# Editing an antibody Fv against a VbhA domain antitoxin

The site on the target, an antitoxin VbhA domain-containing protein, posed a problem of mixed chemistry. Its helices and loops set aliphatic and aromatic side chains beside acids, bases and exposed backbone, so a binder had to cover nonpolar surface without stranding polar groups. The structures and binding effects described here, however plausible, were computed and never measured.

Target sequence: MAYEPCRYAQRWPELFESLDDDQKQRVSDALANNRLEGWEPQRDDVADLADREAGRIDTAEYIRRTMSKVTGGDPV

Starting Fv: VH: QVQLVQSGAEVKKPGASVKVSCKASGYTFLSSLMHWVRQAPGQGLEWMGETLQVKGFITYNEKFKGKATMTRDTSTSTAYMELSSLRSEDTAVYYCTILDISRVPGNYWGQGTLVTVSS VL: DIVMTQTPLSLSVTPGQPASISCRSSQSLEGNYGSSSLEWYLQKPGQSPKLLIYKGSERASGVPDRFSGSGSGTGFTLKISRVEAEDVGVYYCFQSRFSRNTFGGGTKLEIK

In silico complex, binder last:
């Protein structure tokens, strides 16, 4: 099945450029899941998903980057 | 001190659905990448999907898209997996687990939930 | 998907003898910084799986030093220097290099 670009792939096509169609679909599916917490994925969220999917970072680094965004820049 | 406690065994008929719960305690639920793993009787472990709890990003194993639906309730630190249109082949033990040891304290598995599908 | 192939499917070992289990991946599991996204788990009869080795070669907390992991790229080995009765169970390798994770098929260890 051919990949149909999601809105994030349309907005930031460069982040998906190195991915094959199956990889692009997996990133798009992860982004499409419910965002009930009243927030929208930003470019760096999409970049981290793409980097992990491409194998540029491993799962541990992916989680580290995600958690540093929540804790390091937010006084919560 | 970290615990993943799953809901009890279920017996279902073909065509029904089941929702397995996994309650986390002993660490911050939102800081976890939580996975679901199944094991059919006499078979090996099979990865079903994962949820990055802080972002709500879900990745499914393609085999289980449309079969499994993973959700969560962050106010109760509980993850859920619903299996729809059950068939006898869905009979298995289902585990929730935290497999990343670089961010959370250790590697933790729920006790497993046996789902039996029989007519 | 990354295919994870374990060999042998089973082994029967006399207590005190060494054991060796191989895991081969269809793609490299090497990431940045040289560590491998490869783990080994033991599932003892009637129990949930437990982590033995992570990053290809690091022993998890509480794992006896008779267990060691080695390898890189696409080939990995779990060794038990002296098998004990408590080591009975099924051993799985697991890769987390990409967002779609994969277990190997398992290797059953029995006491002869």
């Amino acid at each position: 099945m051919a990949y149909e670009p999601c809105r994030y792939a349309q907005r930031w096509p460069e982040l998906f450029e190195s991915l094959d169609d199956d990889q692009k679909q997996r990133v798009s599916d992860a982004l499409a899941n419910n965002r009930l917490e009243g927030w929208e994925p930003q470019r760096d969220d999409v970049a981290d998903l793409a980097d992990r999917e491409a194998g540029r970072i491993d799962t541990a680094e992916y989680i580290r980057r995600t958690m540093s965004k929540v804790t390091g820049g937010d006084p919560v | 001190q970290v615990q993943l406690v799953q809901s009890g065994a279920e017996v279902k008929k073909p065509g029904a659905s089941v929702k397995v719960s996994c309650k986390a305690s002993g660490y911050t639920f939102l800081s976890s990448l939580m996975h679901w793993v199944r094991q059919a009787p006499g078979q090996g472990l099979e990865w079903m999907g994962e949820t990055l709890q802080v972002k709500g990003f879900i990745t499914y194993n393609e085999k289980f898209k449309g079969k499994a639906t993973m959700t969560r309730d962050t106010s109760t630190s509980t993850a859920y997996m619903e299996l729809s249109s059950l068939r006898s082949e869905d009979t298995a033990v289902y585990y929730c687990t935290i497999l990343d040891i670089s961010r959370v304290p250790g590697n933790y598995w729920g006790q497993g939930t046996l789902v039996t599908v029989s007519s | 998907d990354i295919v994870m192939t374990q060999t042998p499917l089973s082994l029967s070992v006399t207590p005190g003898q060494p054991a060796s289990i191989s895991c081969r991946s269809s793609q490299s599991l090497e990431g940045n910084y040289g560590s491998s996204s490869l783990e080994w788990y033991l599932q003892k009869p009637g129990q949930s799986p437990k982590l033995l080795i992570y990053k290809g070669s690091e022993r998890a907390s509480g794992v006896p030093d008779r267990f060691s992991g080695s390898g890189s790229g696409t080939g990995f080995t779990l060794k038990i220097s002296r098998v004990e009765a408590e080591d009975v169970g099924v051993y799985y390798c697991f890769q987390s290099r990409f967002s779609r994770n994969t277990f190997g098929g398992g290797t059953k260890l029995e006491i002869k």

Numbering runs sequentially along each chain. Binder residues are marked heavy or light, and unmarked residues belong to the target. In each round, a script edited the running best, initially the starting Fv.

## Round 1: heavy Gly56Asn/Ile58Tyr and light Asn101Trp

Against the running best, these edits were predicted to leave a poorer binder. Heavy Gly56 in CDR-H2 had grazed Asn33 and Asn34, heavy Ile58 had rested on Asn33, and light Asn101 in CDR-L3 had just reached Arg52. All three grew, perhaps beyond the available room, but the variant had no reliable pose in which to check this.

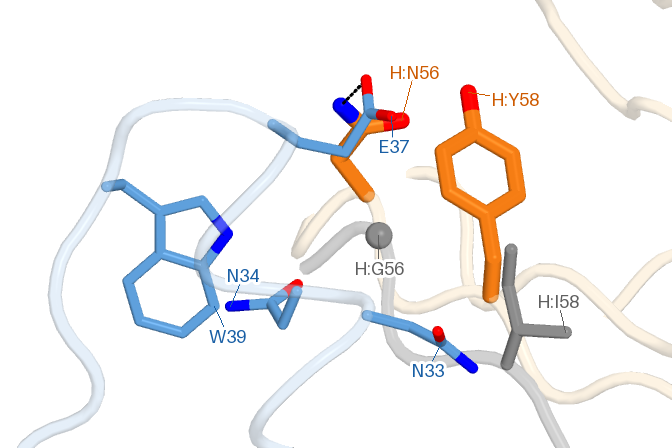
Heavy Gly56Asn/Ile58Tyr near Asn33, Asn34, Glu37 and Trp39, with old side chains gray, new ones orange and target residues blue. The close-ups each come from a single predicted structure, whose polar contacts are dashed; the text counts only contacts that most of the models share.

## Round 2: heavy Lys55Phe and light Asn32Val/Arg100Leu

Upon these edits, the complex was predicted to form more readily, and all were kept. Heavy position 55 gave up a salt bridge to Asp45 and laid a ring against Trp39, Asp45 and Thr66. Light position 32 in CDR-L1 exchanged a hydrogen bond to the Arg56 backbone for packing. Light Leu100 in CDR-L3 still covered Arg26 but no longer opposed its positive charge, a plausible part of the gain.

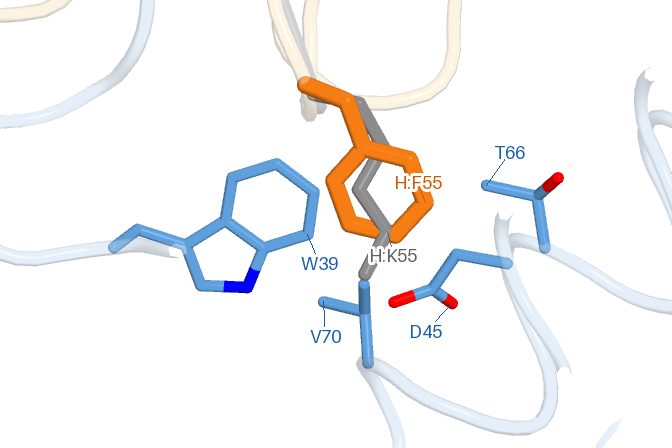
Heavy Lys55Phe beside Trp39, Asp45, Thr66 and Val70.

## Round 3: heavy Ser31Thr/Asp100Ser and light Phe98Gln

Versus the running best, this variant was predicted to bind about equally well, and it was not adopted. Heavy Thr31 in CDR-H1 kept Met67 and reached Val76, while heavy position 100 in CDR-H3 lost Ile63. Light Gln98 only skimmed the region where the ring had packed on Ala54 and Gly55. Small gains and losses may have cancelled.

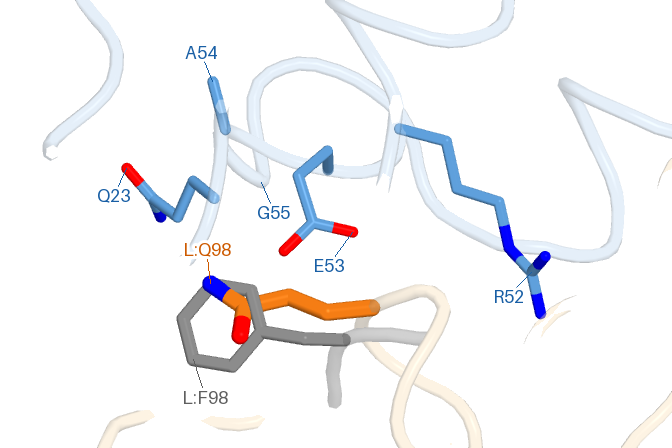
Light Phe98Gln near Gln23, Arg52, Glu53, Ala54 and Gly55.

## Round 4: heavy Phe55Gln/Gly56Thr/Thr59Gln

Predicted binding by the heavy Phe55Gln/Gly56Thr/Thr59Gln variant trailed that of the running best. Heavy Gln55 retained only Thr66, heavy Thr56 met Glu37, and heavy position 59 remained marginal. The pose shifted, and heavy Phe57 lost Leu31 and Trp39. With both CDR-H2 rings gone from Trp39, poorer burial of the indole was a likely cost.

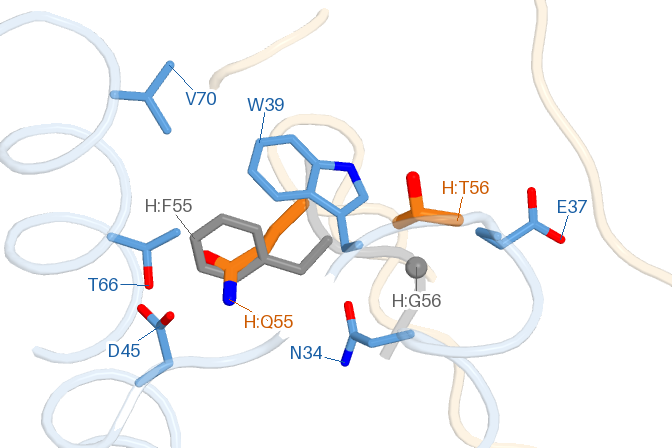
Heavy Phe55Gln/Gly56Thr among Asn34, Glu37, Trp39, Asp45, Thr66 and Val70.

## Round 5: heavy Ile101Met/Val104Met and light Ser99Ala

The computed affinity of this variant rose above that of the running best, which it replaced. Light position 99 in CDR-L3 traded a hydrogen bond to Glu53 for packing on Arg52 and Glu53, whose aliphatic stems can accommodate a methyl group. Light Val32 gained a backbone hydrogen bond to Asp58. Neither heavy CDR-H3 position touched the target steadily before or after, leaving their part unexplained.

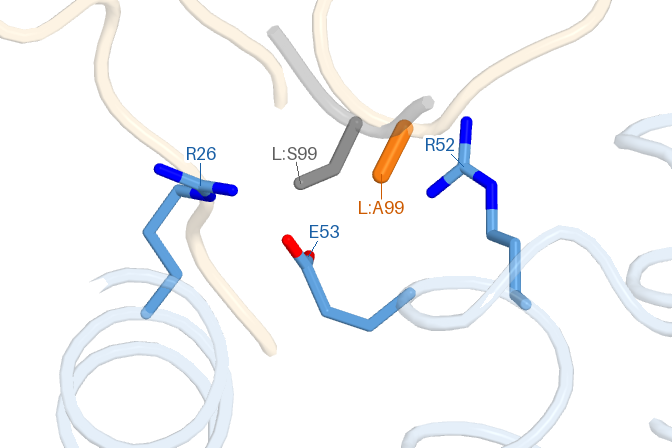
Light Ser99Ala beside Arg26, Arg52 and Glu53.

## Round 6: heavy Leu52Ile/Gly56Tyr and light Arg97Lys

Of the running best and this variant, the better predicted binder was the running best, by a wide margin. Heavy Ile52 kept Tyr62 but lost Thr66, and heavy Tyr56 reached Arg35. Light Lys97 lacked the arginine's hydrogen bond to the Gly55 backbone and its packing on Asp58. Light Val32 and light Ala99 also lost their recent gains, suggesting a general loosening of the light chain.

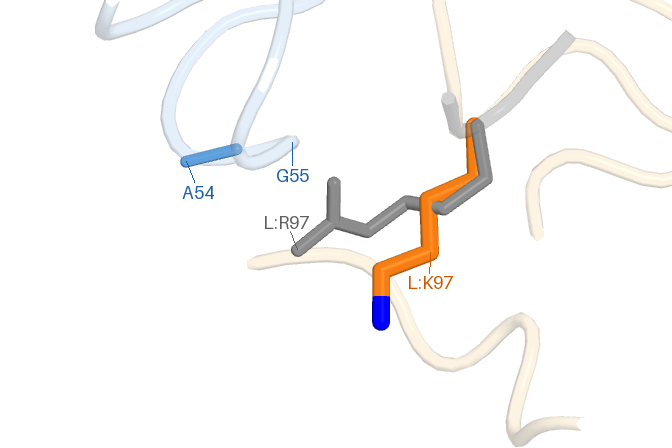
Light Arg97Lys near Ala54 and Gly55, with the old binder laid onto the new pose.

## Round 7: heavy Leu99Ile and light Ser96Thr

Against the running best, heavy Leu99Ile with light Ser96Thr was predicted to leave binding essentially unchanged, so the pair was set aside. Heavy Ile99 newly reached Ile63, as did heavy Met101, but other CDR-H3 residues withdrew from it. Light Thr96 preserved backbone hydrogen bonding with Thr59. The contacts seemed redistributed more than improved.

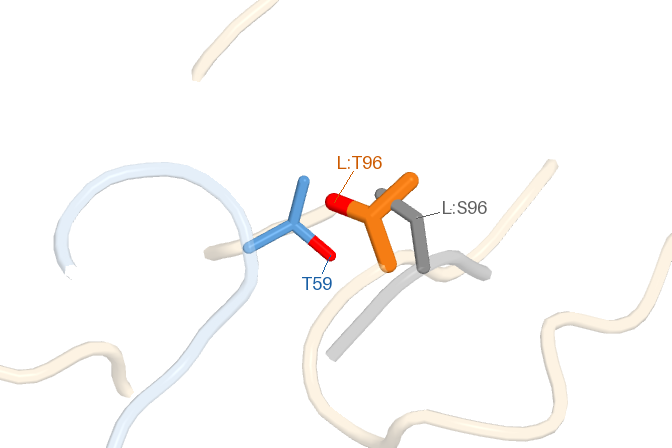
Light Ser96Thr beside Thr59.

## Round 8: heavy Ile58Met and light Val32Asn/Arg97Tyr

Upon these edits, the modelled complex formed less readily. Heavy position 58 moved from Asn34 to Asn33, and light Tyr97 preserved the hydrogen bond to the Gly55 backbone. The clearest loss was at light position 32, where asparagine gave up valine's packing on Ile57 and backbone bond to Asp58. A polar amide probably suited that isoleucine less well.

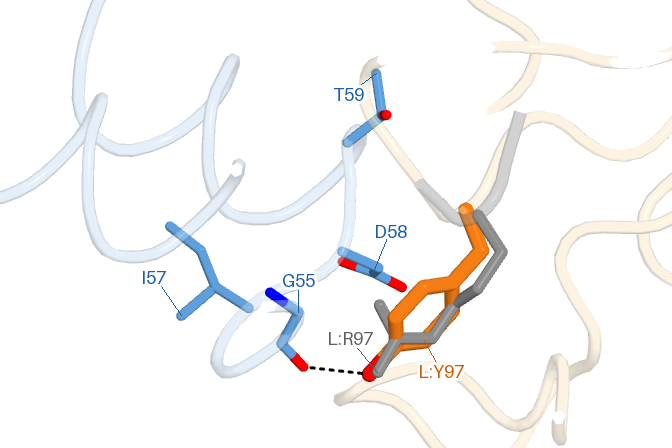
Light Arg97Tyr beside Gly55, Ile57, Asp58 and Thr59.

## Round 9: heavy Ser102Leu and light Ser96Tyr/Ala99Trp

Versus the running best, this variant was predicted to bind far worse. Heavy Ser102 had lain against Ala60, light Ser96 against Thr59, and light Ala99 against Arg52 and Glu53. Bulk at such close approaches may have held the partners apart, although no trustworthy pose emerged.

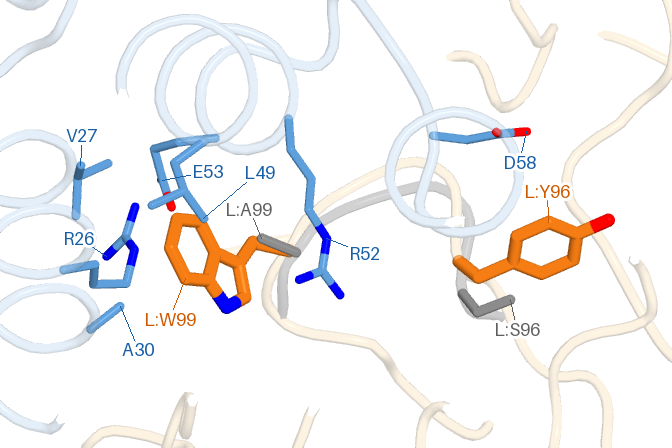
Light Ser96Tyr/Ala99Trp with Arg26, Val27, Ala30, Leu49, Arg52, Glu53 and Asp58.

## Round 10: heavy Thr28Asp/Ser31Leu/Gln53Ile

Predicted binding by the heavy Thr28Asp/Ser31Leu/Gln53Ile variant surpassed that of the running best, and the edits were carried forward. Heavy Leu31 packed on Met67 as the serine had, but offered a nonpolar partner for the methionine. Heavy positions 28 and 53 made no lasting contact in either form, and heavy Phe55 left Asp45. The contacts explained the gain only in part.

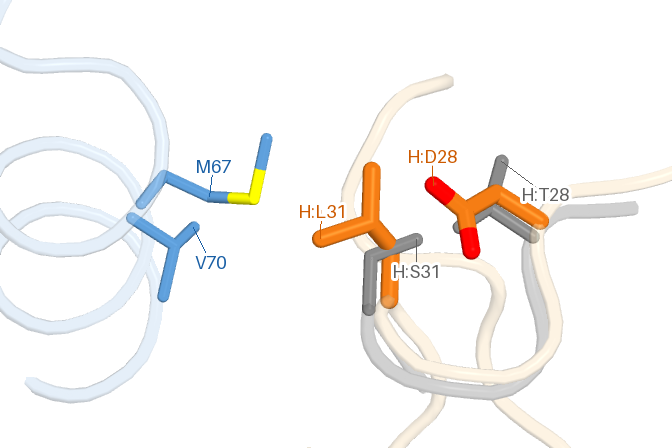
Heavy Thr28Asp/Ser31Leu with Met67 and Val70.

## Round 11: heavy Leu99Ile and light Tyr33Asp

With heavy Leu99Ile and light Tyr33Asp, the computed affinity rose above that of the running best, and both were retained. Heavy position 99 packed on Ile63 before and after. Light position 33 lost its hydrogen bond and packing with Glu61, but light Val32 moved from Asp58 onto Glu61, light Ser37 bonded to Asp58, and light Ser96 paired backbones with Thr59. Removing the ring may have let CDR-L1 reseat. Heavy Leu99Ile had appeared in the neutral round 7, but with a different partner and background, so neither edit was isolated.

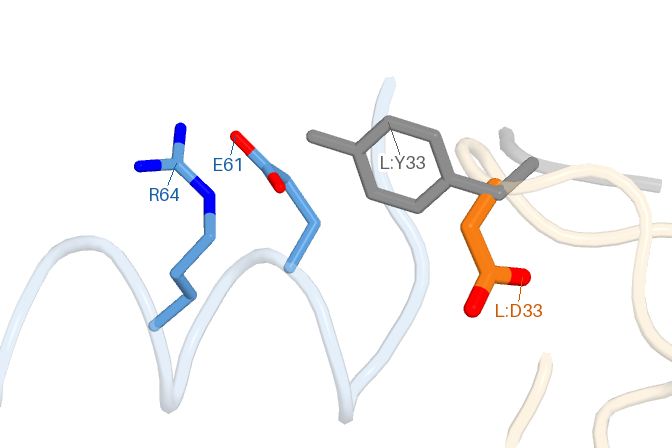
Light Tyr33Asp near Glu61 and Arg64.

## Round 12: heavy Phe55Leu and light Ser37Tyr/Ser96Lys

Between the running best and this variant, the prediction strongly favored the running best. Heavy Leu55 held Trp39 and Thr66 but missed Val70. Light Tyr37 still bonded to Asp58, whereas light Lys96 lost all hold on Thr59. The pose shifted, taking heavy Phe57 off Pro41 and Asp45 and breaking a salt bridge from heavy Glu62 to Arg26. The Thr59 bonds may have helped fix the whole orientation.

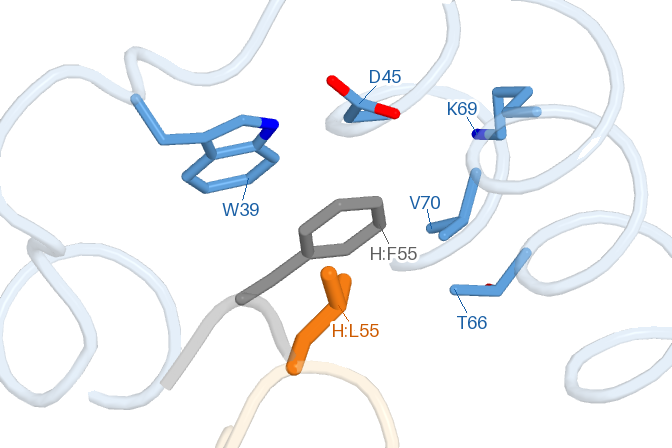
Heavy Phe55Leu among Trp39, Asp45, Thr66, Lys69 and Val70.

## Round 13: light Ser37Glu/Ala99Trp/Leu100Trp

Against the running best, light Ser37Glu/Ala99Trp/Leu100Trp was predicted to leave a much poorer binder. Light Glu37 replaced a hydrogen bond to Asp58 with an opposing negative charge. Light Trp99 extended to Val27, Ala30 and Leu49, and light Trp100 added Glu53 to its Arg26 contact. The rings apparently found room by displacing the binder, for heavy Phe57 lost Pro41 and Asp45, and heavy Glu62 left Arg26 for the like-charged Asp29.

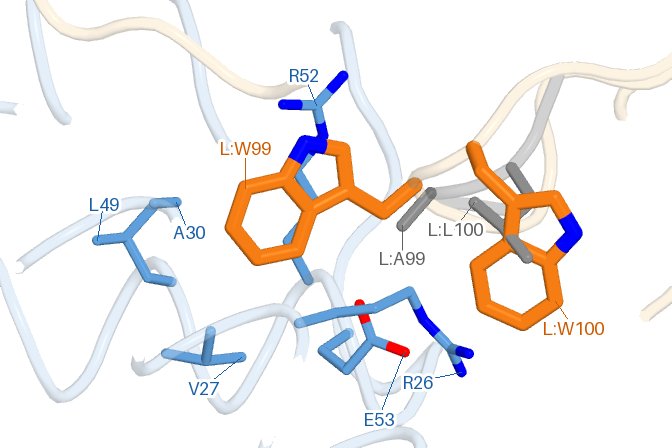
Light Ala99Trp/Leu100Trp among Arg26, Val27, Ala30, Leu49, Arg52 and Glu53.

## Round 14: heavy Phe55Pro and light Val32Arg/Ser96Ile

Upon these edits, the complex was predicted to form far less readily. They replaced the ring on Trp39, Thr66 and Val70, the valine on Ile57 and Glu61, and the serine bonded to Thr59. Proline could also have distorted CDR-H2, but the pose was too uncertain to apportion the loss.

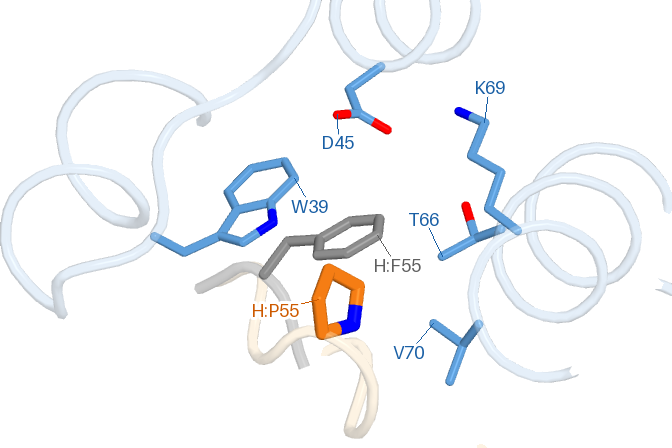
Heavy Phe55Pro with Trp39, Asp45, Thr66, Lys69 and Val70.

## Round 15: heavy Ile58Met/Met101Glu and light Gly31Ala

Versus the running best, this variant was predicted to bind worse. Heavy Met58 and light Ala31 turned glancing contacts into packing on Asn33 and Asp58, respectively. Heavy Met101, however, had by then settled on Ile63 and Met67, and glutamate held neither, consistent with the cost of burying a carboxylate. Heavy Ile99 also left Ile63, and light Ser37 lost its bond to Asp58.

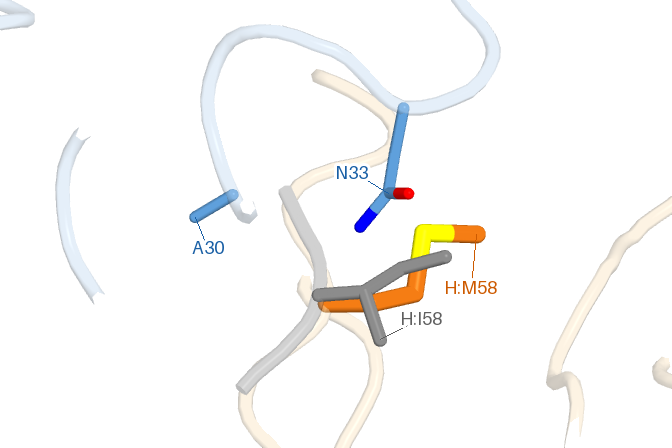
Heavy Ile58Met near Ala30 and Asn33.

## Round 16: heavy Leu52Glu/Phe57Ile/Ser102Tyr

Predicted binding by the heavy Leu52Glu/Phe57Ile/Ser102Tyr variant fell far behind that of the running best. Heavy Glu52 added hydrogen bonds to Tyr62 and Thr66, but placed a charge where leucine had packed. Heavy Ile57 lost the ring's contacts with Leu31, Pro41 and Asp45. Heavy Tyr102 spread over Ile63, Arg64, Met67 and Val76, while heavy Ile99 and heavy Met101 left Ile63. The new contacts seemingly could not repay the lost nonpolar fit.

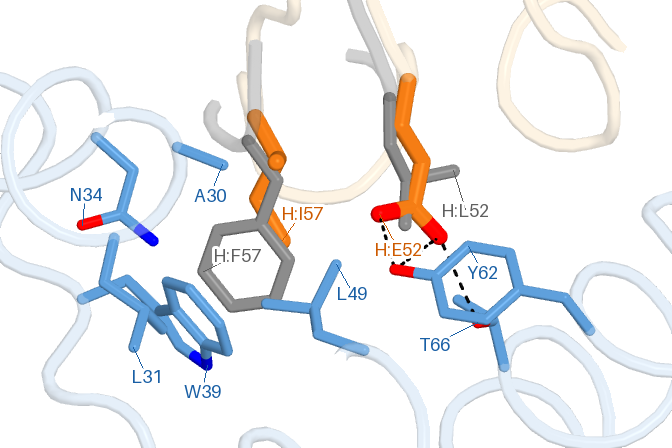
Heavy Leu52Glu/Phe57Ile among Ala30, Leu31, Asn34, Trp39, Leu49, Tyr62 and Thr66.

## Round 17: heavy Leu33Asn/Leu52Gly/Thr59Asp

The computed affinity of the heavy Leu33Asn/Leu52Gly/Thr59Asp variant sank far below that of the running best. The leucines had covered Ile63, Tyr62 and Thr66, while heavy Thr59 had only brushed Ala30. Stripping nonpolar cover from that helix was a plausible cause, though no dependable pose was obtained.

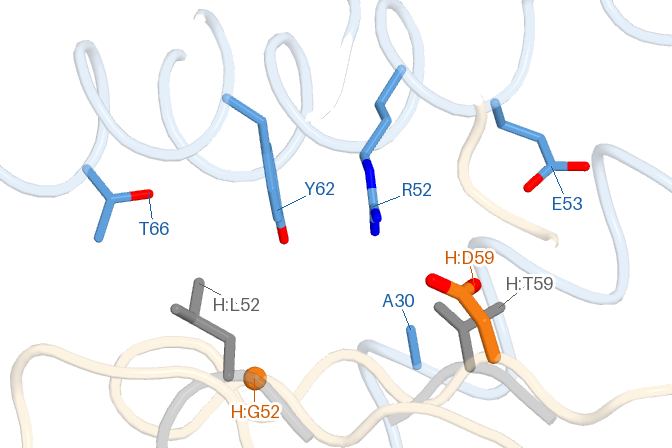
Heavy Leu52Gly/Thr59Asp with Ala30, Arg52, Glu53, Tyr62 and Thr66, the variant laid onto the earlier design's pose.

## The resulting design and what the target asks of a binder

The overall best design was that of round 11, which also carried the edits of rounds 2, 5 and 10. It was predicted to bind far better than the starting Fv, through a confidently modelled interface.

Final Fv: VH: QVQLVQSGAEVKKPGASVKVSCKASGYDFLLSLMHWVRQAPGQGLEWMGETLIVFGFITYNEKFKGKATMTRDTSTSTAYMELSSLRSEDTAVYYCTIIDMSRMPGNYWGQGTLVTVSS VL: DIVMTQTPLSLSVTPGQPASISCRSSQSLEGVDGSSSLEWYLQKPGQSPKLLIYKGSERASGVPDRFSGSGSGTGFTLKISRVEAEDVGVYYCFQSRFALNTFGGGTKLEIK

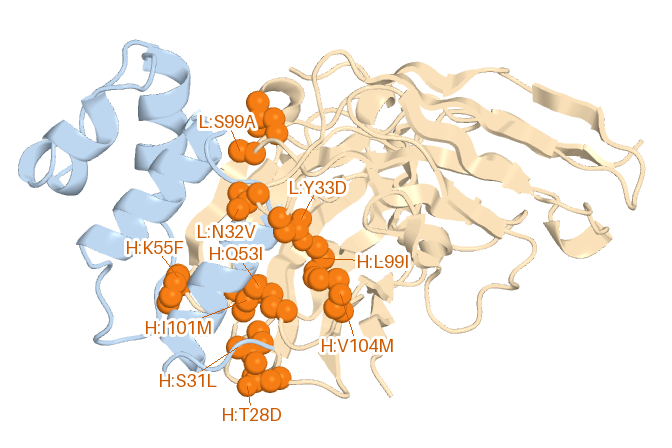
The whole final complex, with the target pale blue, the binder pale orange and side chains that differ from the start shown as orange spheres.

Because edits always came in groups, preferences at single positions remained inferences. The predictions favored a nonpolar heavy-chain surface, with phenylalanine at heavy positions 55 and 57 around Trp39, leucine at heavy position 52 on Tyr62 and Thr66, and leucine, isoleucine or methionine at heavy positions 31, 33, 99 and 101 over Ile63 and Met67. Salt bridges from heavy Glu50, Glu62 and Lys65 to Arg52, Arg26 and Asp29, respectively, accompanied this packing, though they were never edited.

On the light chain, the predictions favored compact side chains: valine at position 32 against Ile57, serine at 37 bonded to Asp58, serine or threonine at 96 by Thr59, alanine at 99, and an uncharged leucine at 100 beside Arg26. They disfavored variants that replaced heavy Gly56, put bulk at light position 96 or 99, brought charge onto the nonpolar patches, or set a like charge beside Arg26 or Asp58. Extra contacts were of little predicted value when they came at the expense of the established fit.